User: What surface does this nanobody cover on its target, an Asp23/Gls24 family protein from Anaerococcus?

Target: MANNFRNGQVRIANEILDQLAIRASEEINGVHTPQANDNKLNISQNGPKSTVSQVDGKLHVNLIVNLDKNVNVKKTVKDIQENVVRVIESMTGLRVSRVNVDVPKLVF

Starting nanobody: DVQLVESGGGLVQAGGSLRLSCAASGFTFSSSAMYWGRQAPGKGREWVSGIGKYSDITAYASSVKGRFTISRDNAKNTLYLQMNNLKPEDTALYYCARIDFSNGQADDYWGQGTQVTVSS

In silico complex, binder last:
Amino acid sequence: MANNFRNGQVRIANEILDQLAIRASEEINGVHTPQANDNKLNISQNGPKSTVSQVDGKLHVNLIVNLDKNVNVKKTVKDIQENVVRVIESMTGLRVSRVNVDVPKLVF
Amino acid sequence: DVQLVESGGGLVQAGGSLRLSCAASGFTFSSSAMYWGRQAPGKGREWVSGIGKYSDITAYASSVKGRFTISRDNAKNTLYLQMNNLKPEDTALYYCARIDFSNGQADDYWGQGTQVTVSS
């Protein structure tokens, strides 16, 4: 695992793509995000996570997000998917063919 | 042949503002998304903000969102970063960047940077 994407420019691009997907998902109301002043002694990494891969010249985005308990999950996921496509295609010029969104928990 | 020249850095008190500029040449600026990054002393390089070629899409690191505004003027081949409510932790060398994703590999070009120092 550790050696298959460590060399060269592809890893740098994937880090930027991951950050764009994460920021795009955070723009959607109801997506749980870490606050700058969250307790550093109990650091929680429950903000969005992203893996972006390139398949046949197109991008596949896999997101893991937690949503606030009061949101419409289906609508919120659709909003995330649409915004992620919009942001990534505008910022990179590459097509996004898939955005998978996993919601492991709702946050009270 | 690609050149990115940052300017507008300086020493400023906390709570103050600065506007950074990045003059670009050697590529078609109006067709490229552009990025700002920064590097604090003894730290790795950190992404700050990005803007799409039409200025219709902007993205920000969570640490600067609401305080920094990225913009561009395609007629002048110039990228800007308006930095408001500056904090000591914003002290860093700020770089603009052009990143090319078109081959499935990113090639990036960074300027030499402009220093921003925020005093308490």
């Amino acid at each position: 695992m550790a050696n298959n994407f460590r060399n060269g420019q592809v890893r740098i691009a994937n880090e930027i793509l991951d950050q764009l997907a994460i920021r795009a998902s955070e723009e959607i109301n109801g997506v749980h995000t870490p606050q700058a002043n969250d307790n550093k002694l109990n650091i929680s990494q429950n903000g969005p996570k992203s893996t972006v891969s390139q398949v046949d010249g197109k991008l596949h985005v896999n997101l893991i997000v937690n949503l606030d308990k009061n949101v419409n999950v289906k609508k919120t996921v659709k909003d995330i998917q649409e915004n992620v496509v919009r942001v990534i295609e505008s910022m990179t010029g590459l097509r996004v063919s898939r955005v998978n969104v996993d919601v492991p928990k709702l946050v009270f | 042949d690609v050149q990115l020249v940052e300017s507008g850095g300086g020493l400023v008190q906390a709570g103050g503002s600065l506007r950074l500029s990045c003059a670009a040449s050697g590529f078609t600026f109006s067709s490229s998304a552009m990025y700002w990054g920064r590097q604090a002393p003894g730290k790795g390089r950190e992404w700050v903000s990005g803007i799409g070629k039409y200025s219709d899409i902007t993205a920000y690191a969570s640490s600067v969102k609401g305080r920094f505004t990225i913009s561009r003027d395609n007629a002048k081949n110039t990228l800007y970063l308006q930095m408001n409510n500056l904090k000591p932790e914003d002290t860093a060398l700020y770089y603009c960047a052009r990143i090319d994703f078109s081959n499935g590999q990113a090639d990036d070009y960074w300027g030499q940077g402009t220093q921003v120092t925020v005093s308490s």

Expert: It covers a mostly helical, largely nonpolar patch formed by target residues Ala13, Ile16, Leu17 and Gln19 together with Val87, Met91, Thr92 and Leu94. Numbering runs sequentially along each chain and follows no antibody scheme. Every structure and binding outcome here is computed rather than measured.

User: The starting design is the first incumbent. Is its Ala33Thr variant a stronger binder?

Expert: No, it is predicted to be much weaker. Ala33, in the binder's CDR1, rests against target Met91, and with threonine there is no reliable bound model. A branched, polar side chain may fit poorly so close to the methionine.

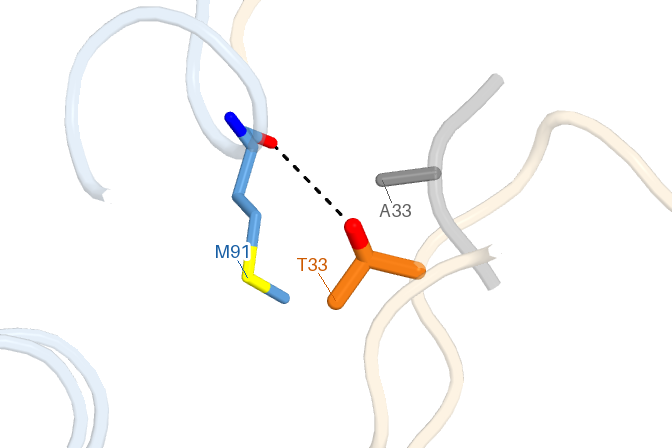
Ala33Thr beside target Met91, with the old side chain gray, the new one orange and target residues blue. Here and below, any dashes link polar atoms that lie close in one sampled model; only those that persist from model to model count as bonds in the text.

User: Where does Ile57Gly land relative to the incumbent?

Expert: Far below it in the predictions. Ile57 in CDR2 lies against target Val87 and Met91, while the glycine variant cannot be placed with confidence. Removing the side chain probably sacrifices nonpolar contact that supports this binding arrangement.

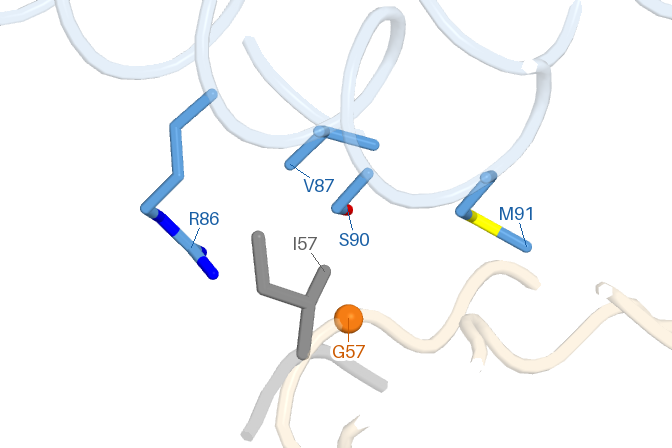
Ile57Gly with target Arg86, Val87, Ser90 and Met91.

User: How does Gly50Met + Ser102Val + Ala106Tyr alter recognition of the target?

Expert: Predicted recognition worsens sharply. Gly50 in CDR2 grazes target Met91, and CDR3's Ser102 and Ala106 brush target Leu94 and Ala13, respectively. The variant has no dependable pose. All three side chains grow, so crowding is plausible, but no single mutation can be blamed.

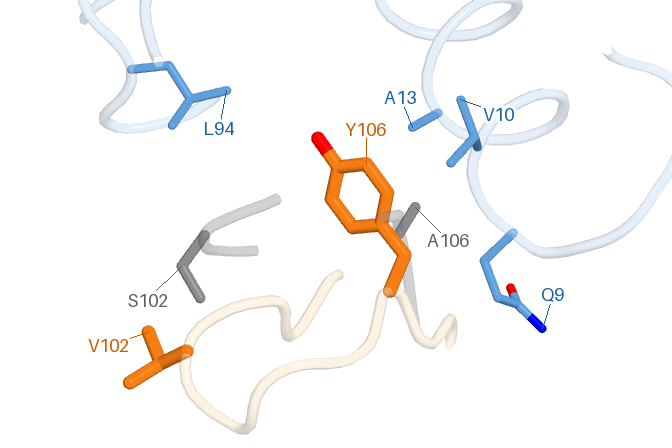
Ala106Tyr and Ser102Val laid onto the earlier pose, with target Gln9, Val10, Ala13 and Leu94.

User: What is the impact of Ile57Gly + Gln105Glu + Asp107Ser on binding strength?

Expert: Computed strength falls steeply. The binder again loses the isoleucine that meets target Val87 and Met91, and its placement becomes uncertain. In CDR3, the original Gln105 only skims target Gln9, and Asp107 has no lasting contact. Ile57Gly is very damaging alone, so it could account for the result.

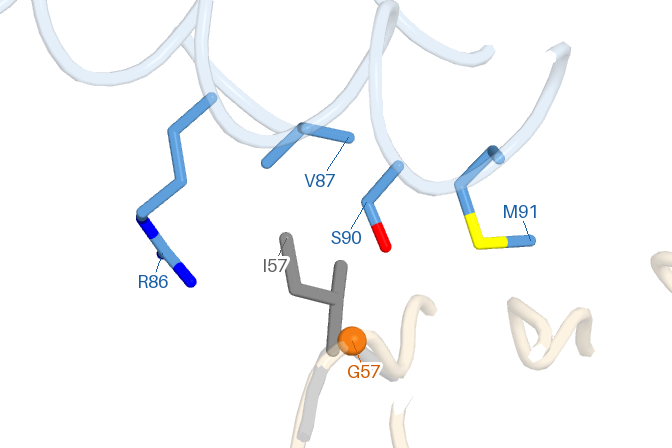
Ile57Gly laid onto the earlier pose, with target Arg86, Val87, Ser90 and Met91.

User: Does Gly50Leu reduce how well the binder holds on?

Expert: Yes, the predicted hold is reduced. Binder Gly50 sits just within reach of target Met91, and leucine leaves no convincing complex. Leucine would normally suit a methionine neighbour, which suggests that there is too little room here.

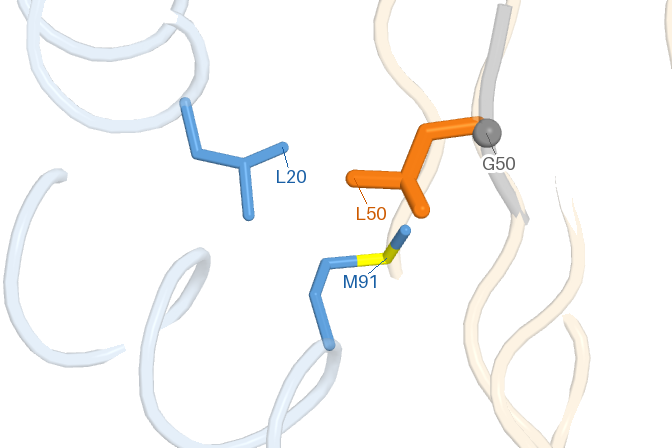
Gly50Leu laid onto the earlier pose, with target Leu20 and Met91.

User: Rate Tyr35Phe + Gly50Arg + Asp107Ser: helps, hurts, or neutral?

Expert: It hurts badly, according to the predictions. Tyr35 in CDR1 presses against target Ile16 and Met91 and hydrogen-bonds to the Met91 backbone. Phenylalanine lacks the hydroxyl for that bond, and arginine brings bulk and charge near the same methionine. No trustworthy pose emerges, and these possible costs cannot be separated from that of replacing binder Asp107.

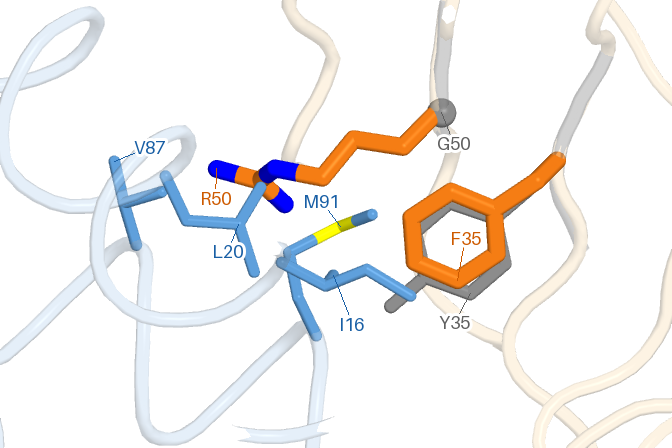
Gly50Arg and Tyr35Phe laid onto the earlier pose, with target Ile16, Leu20, Val87 and Met91.

User: Is the Thr58Gly variant a stronger binder?

Expert: No, it is expected to be far weaker. Thr58 in CDR2 makes no consistent contact with the target, yet the variant has no well-defined pose. The contacts do not explain this, though glycine might loosen the backbone next to binder Ile57.

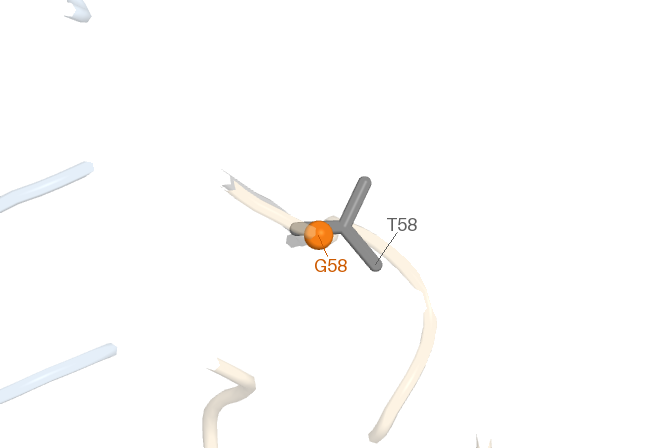
Thr58Gly laid onto the earlier pose, with no target residue close enough to draw.

User: Where does Asp107Leu land?

Expert: Below the incumbent, as modelled. Binder Asp107 has no regular partner on the target, and with leucine the complex is uncertain. An effect on the shape of CDR3 is possible, but no direct contact accounts for the drop.

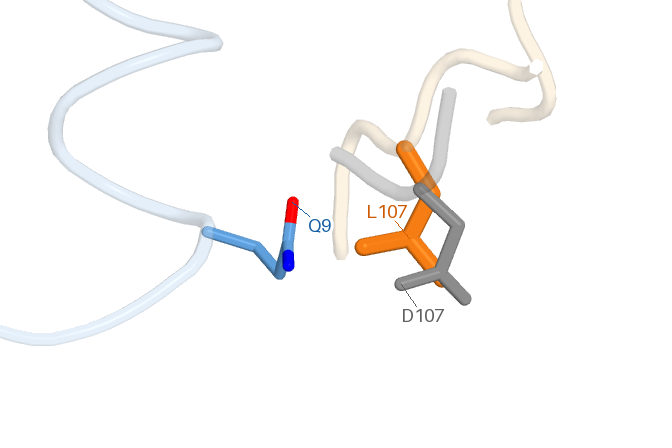
Asp107Leu laid onto the earlier pose, with target Gln9.

User: How does Ile57His + Phe101Tyr + Ala106Ser alter recognition?

Expert: Modelled recognition worsens. Phe101 in CDR3 nestles among target Ala13, Ile16, Leu17, Thr92 and Leu94. Binder Ile57 meets target Val87 and Met91, and binder Ala106 grazes target Ala13. Each mutation adds polarity against a mostly nonpolar surface, a plausible cost, but the variant gives no reliable geometry and the three effects are entangled.

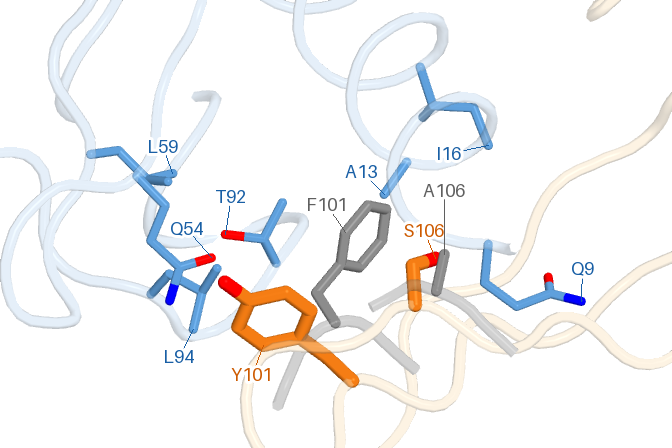
Phe101Tyr and Ala106Ser laid onto the earlier pose, with target residues including Ala13, Ile16, Thr92 and Leu94.

User: Identify the impact of Asp108Gln on binding strength.

Expert: Predicted strength increases, and this variant becomes the incumbent. Asp108 in CDR3 only brushes target Gln9, whereas glutamine lies against it and hydrogen-bonds to its backbone. The longer, neutral amide can donate a hydrogen bond that aspartate cannot, which may explain the gain, although the pose also shifts.

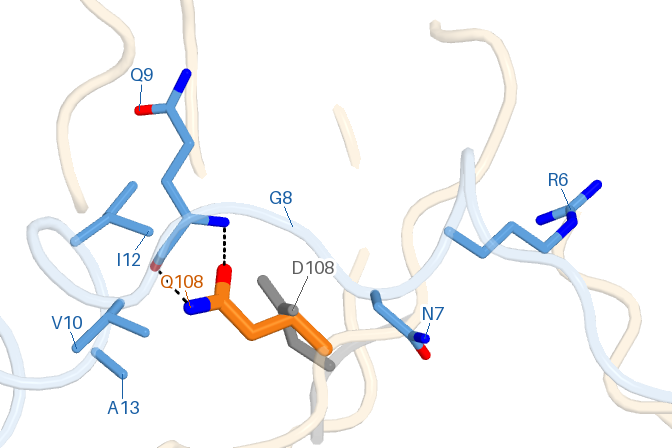
Asp108Gln with the old binder laid onto the new pose, near target residues including Gly8, Gln9 and Val10.

User: With Gln108 carried forward in the binder, does Gly52Asn reduce the hold?

Expert: No, the computed hold is about the same. Gly52 in CDR2 skims target Met91, while asparagine rests against target Ser90 and hydrogen-bonds to it. Framework Trp47 also gains contact with target Arg23. The new bond may only repay the cost of taking polar groups out of water. The incumbent stays.

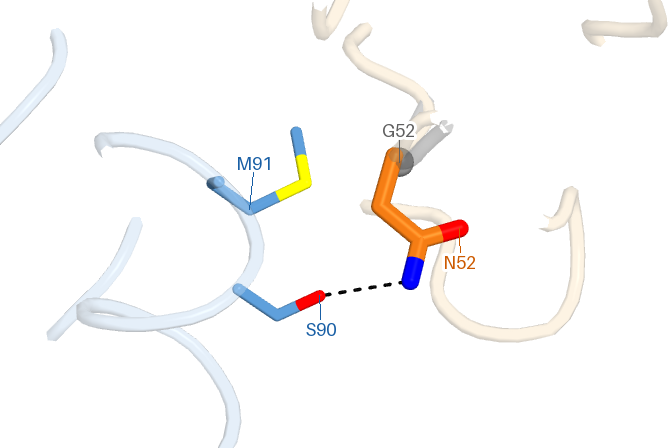
Gly52Asn with target Ser90 and Met91.

User: How do you rate Ile57Asp + Gly104His + Gln108His?

Expert: Neutral in the predictions, so it is not kept. The incumbent's Ile57 touches target Arg86, Val87, Ser90 and Met91, whereas aspartate sits near the like-charged target Glu27. In CDR3, position 104 loses its backbone hydrogen bond to target Gln54. The pose shifts, and binder Tyr35 lets go of target Ile16 and Met91.

New contacts may compensate. Binder His108 leaves target Gln9 to lie against target Phe5, bonding with it backbone to backbone, and also hydrogen-bonds to target Asn7. Binder Ala33 reaches target Ser90, while framework Arg45 meets target Val10 and pairs backbones with target Arg11.

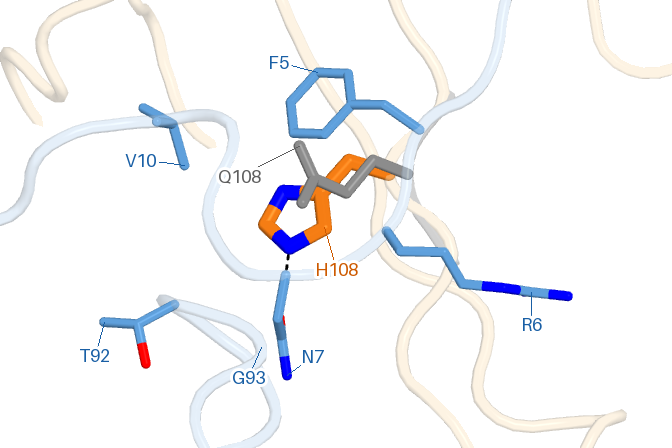
Gln108His with the old binder laid onto the new pose, near target residues including Phe5, Arg6, Asn7 and Val10.

User: Is Asp56Glu + Asp107Gly + Tyr109Asn a stronger binder?

Expert: No, it is modelled as weaker. Position 56 in CDR2 loses a faint contact with target Ser90, and CDR3 positions 107 and 109 have no stable contact before or after. The pose shifts, bringing binder Gln105 against target Val10 and binder Trp110 against target Gln9. These contacts leave the decline unexplained.

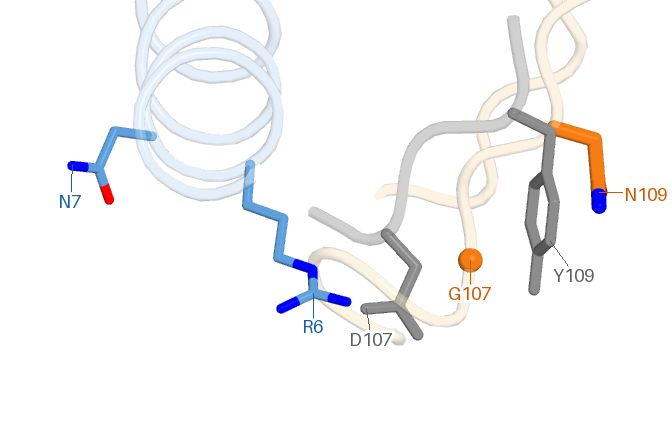
Tyr109Asn and Asp107Gly with target Arg6 and Asn7.

User: Where does Asp107Thr land relative to the incumbent?

Expert: It is predicted to land below it. Neither side chain engages the target consistently, but the binder moves, so that its Ile57 loses target Arg86 and its Phe101 loses target Ala13. As with leucine here, the effect seems indirect, perhaps through the conformation of CDR3.

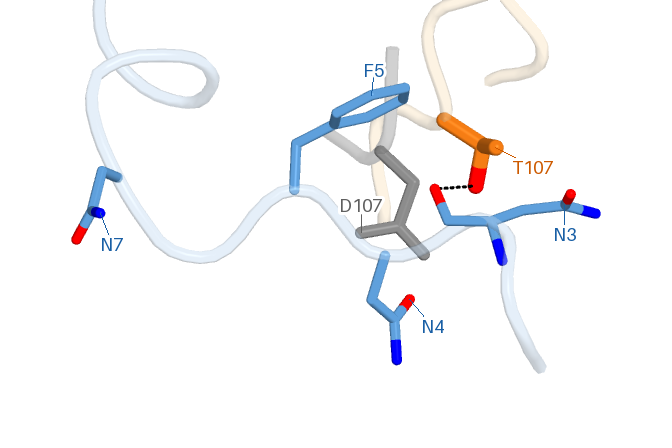
Asp107Thr with target Asn3, Asn4, Phe5 and Asn7.

User: How does Ala33Val alter recognition?

Expert: Computed recognition worsens. Valine touches target Met91 just as alanine does, so no lost contact explains it. Taken with the threonine result, this suggests that a branched side chain is too bulky for the position, even when nonpolar.

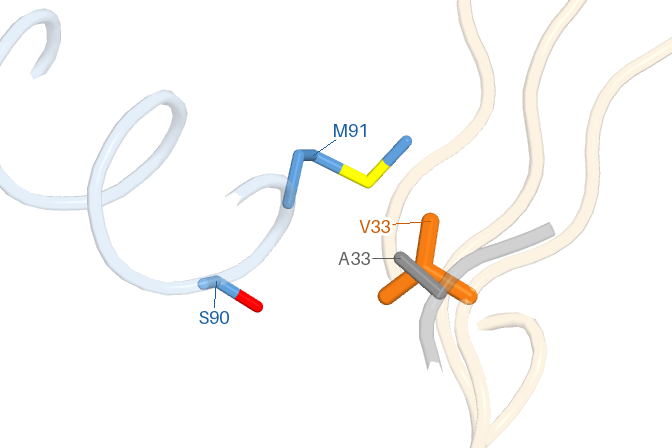
Ala33Val with target Ser90 and Met91.

User: What does Ile99Asn + Ser102Thr + Gln105Ile do to binding strength?

Expert: Predicted strength is essentially unaffected, and the incumbent stays. In CDR3, Ile99 grazes target Ile16, whereas asparagine hydrogen-bonds to the backbone of target Ser90 and lies against target Gly93. Binder position 102 loses light contact with target Gln54 and Leu94, as does position 105 with target Val10.

In the shifted pose, binder Ala33 meets target Ser90, and framework Arg45 and Trp47 both pair backbones with target Arg11. However, binder Tyr35 loses target Ile16 and its bond to target Met91, and binder Arg45 loses target Ile12. The gains and losses appear to cancel.

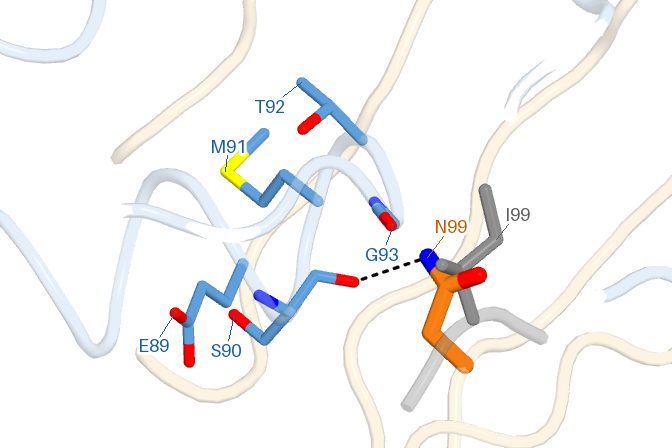
Ile99Asn with the old binder laid onto the new pose, near target Glu89, Ser90, Met91, Thr92 and Gly93.

User: Does Ile51Met + Gly52Ser + Gln105Tyr reduce the hold?

Expert: Yes, the expected hold is greatly reduced. CDR2's Ile51 and Gly52 lightly touch target Met91, and binder Gln105 skims target Val10. The variant cannot be positioned reliably, and such marginal contacts do not reveal which mutation is responsible.

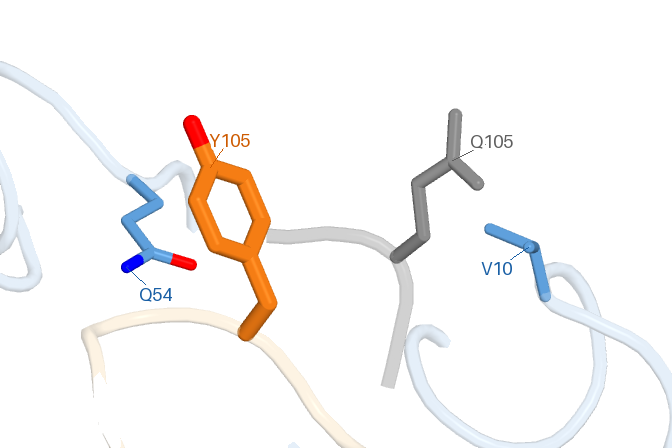
Gln105Tyr laid onto the earlier pose, with target Val10 and Gln54.

User: Rate Gly52Asn + Ser102Arg + Gln108Asp: helps, hurts, or neutral?

Expert: It helps greatly in the predictions and becomes the incumbent. Binder position 52 exchanges a glancing contact with target Met91 for a hydrogen bond to target Ser90. Binder position 108 gives up target Gln9, and its negative charge forms a salt bridge with target Arg11. Binder Arg102 only brushes target Gln54 and Leu94, as serine does, along with target Arg11.

Elsewhere, binder Ile99 settles against target Ala13, and binder Asp100 and Asn103 gain backbone hydrogen bonds to target Arg11 and Gln54, respectively, while framework Arg45 loses target Ile12. CDR3 may be better seated, but no single mutation earns the credit. In earlier rounds Gly52Asn alone is neutral and glutamine beats aspartate at 108, while Ser102Arg is never tried alone.

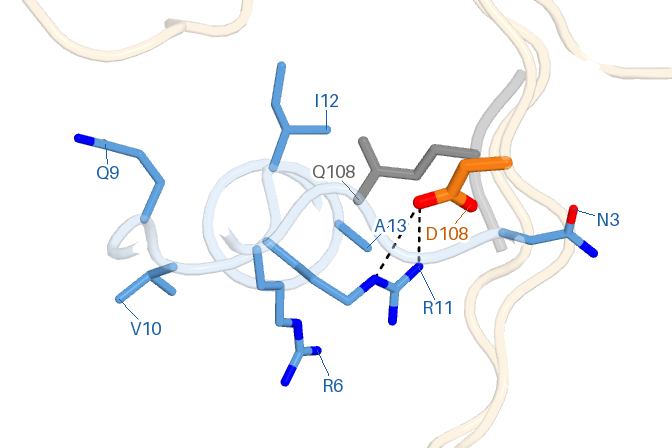
Gln108Asp with target residues including Gln9, Val10, Arg11 and Ile12.

User: Which design is best overall?

Expert: The one from that round, which is predicted to bind far better than the start. Because binder position 108 returns to aspartate, it differs from the start only by Gly52Asn + Ser102Arg.

Final nanobody: DVQLVESGGGLVQAGGSLRLSCAASGFTFSSSAMYWGRQAPGKGREWVSGINKYSDITAYASSVKGRFTISRDNAKNTLYLQMNNLKPEDTALYYCARIDFRNGQADDYWGQGTQVTVSS

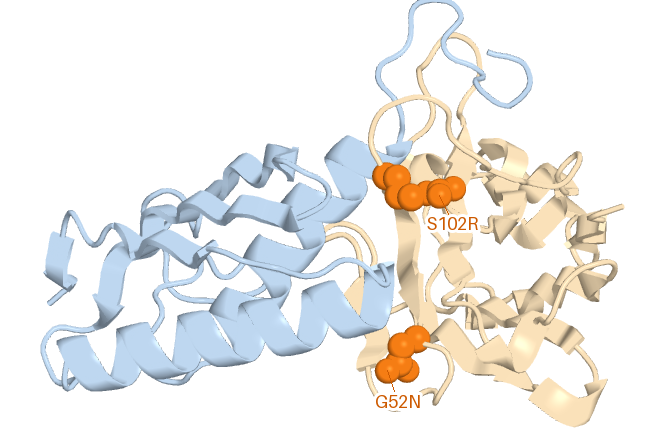
The whole final complex, with the target pale blue, the binder pale orange and the side chains that differ from the start as orange spheres.

User: What does this target want from a binder?

Expert: The predictions favor a nonpolar core with polar contacts around it. In the confidently modelled final interface, binder Phe101 sets an aromatic ring among target Ala13, Ile16, Leu17, Thr92 and Leu94, and binder Trp47 covers target Ile12, Ile16 and Gln19. Around target Met91, the binder supplies a small Ala33, a hydrophobic Ile57 and a Tyr35 that also hydrogen-bonds to the target backbone.

At the edges, the favored combination is binder Asn52 bonding to target Ser90, binder Asp108 pairing with target Arg11, and Arg102 in a CDR3 whose backbone engages target Arg11 and Gln54. The evidence supports these as a set.

The predictions argue against branching at binder position 33, bulk at 50, glycine at 57 or 58, and replacing binder Asp107, even though positions 58 and 107 have no regular target partner. They also discourage trading core contacts for new hydrogen bonds, since the shifted poses that pull binder Tyr35 away from target Ile16 only break even.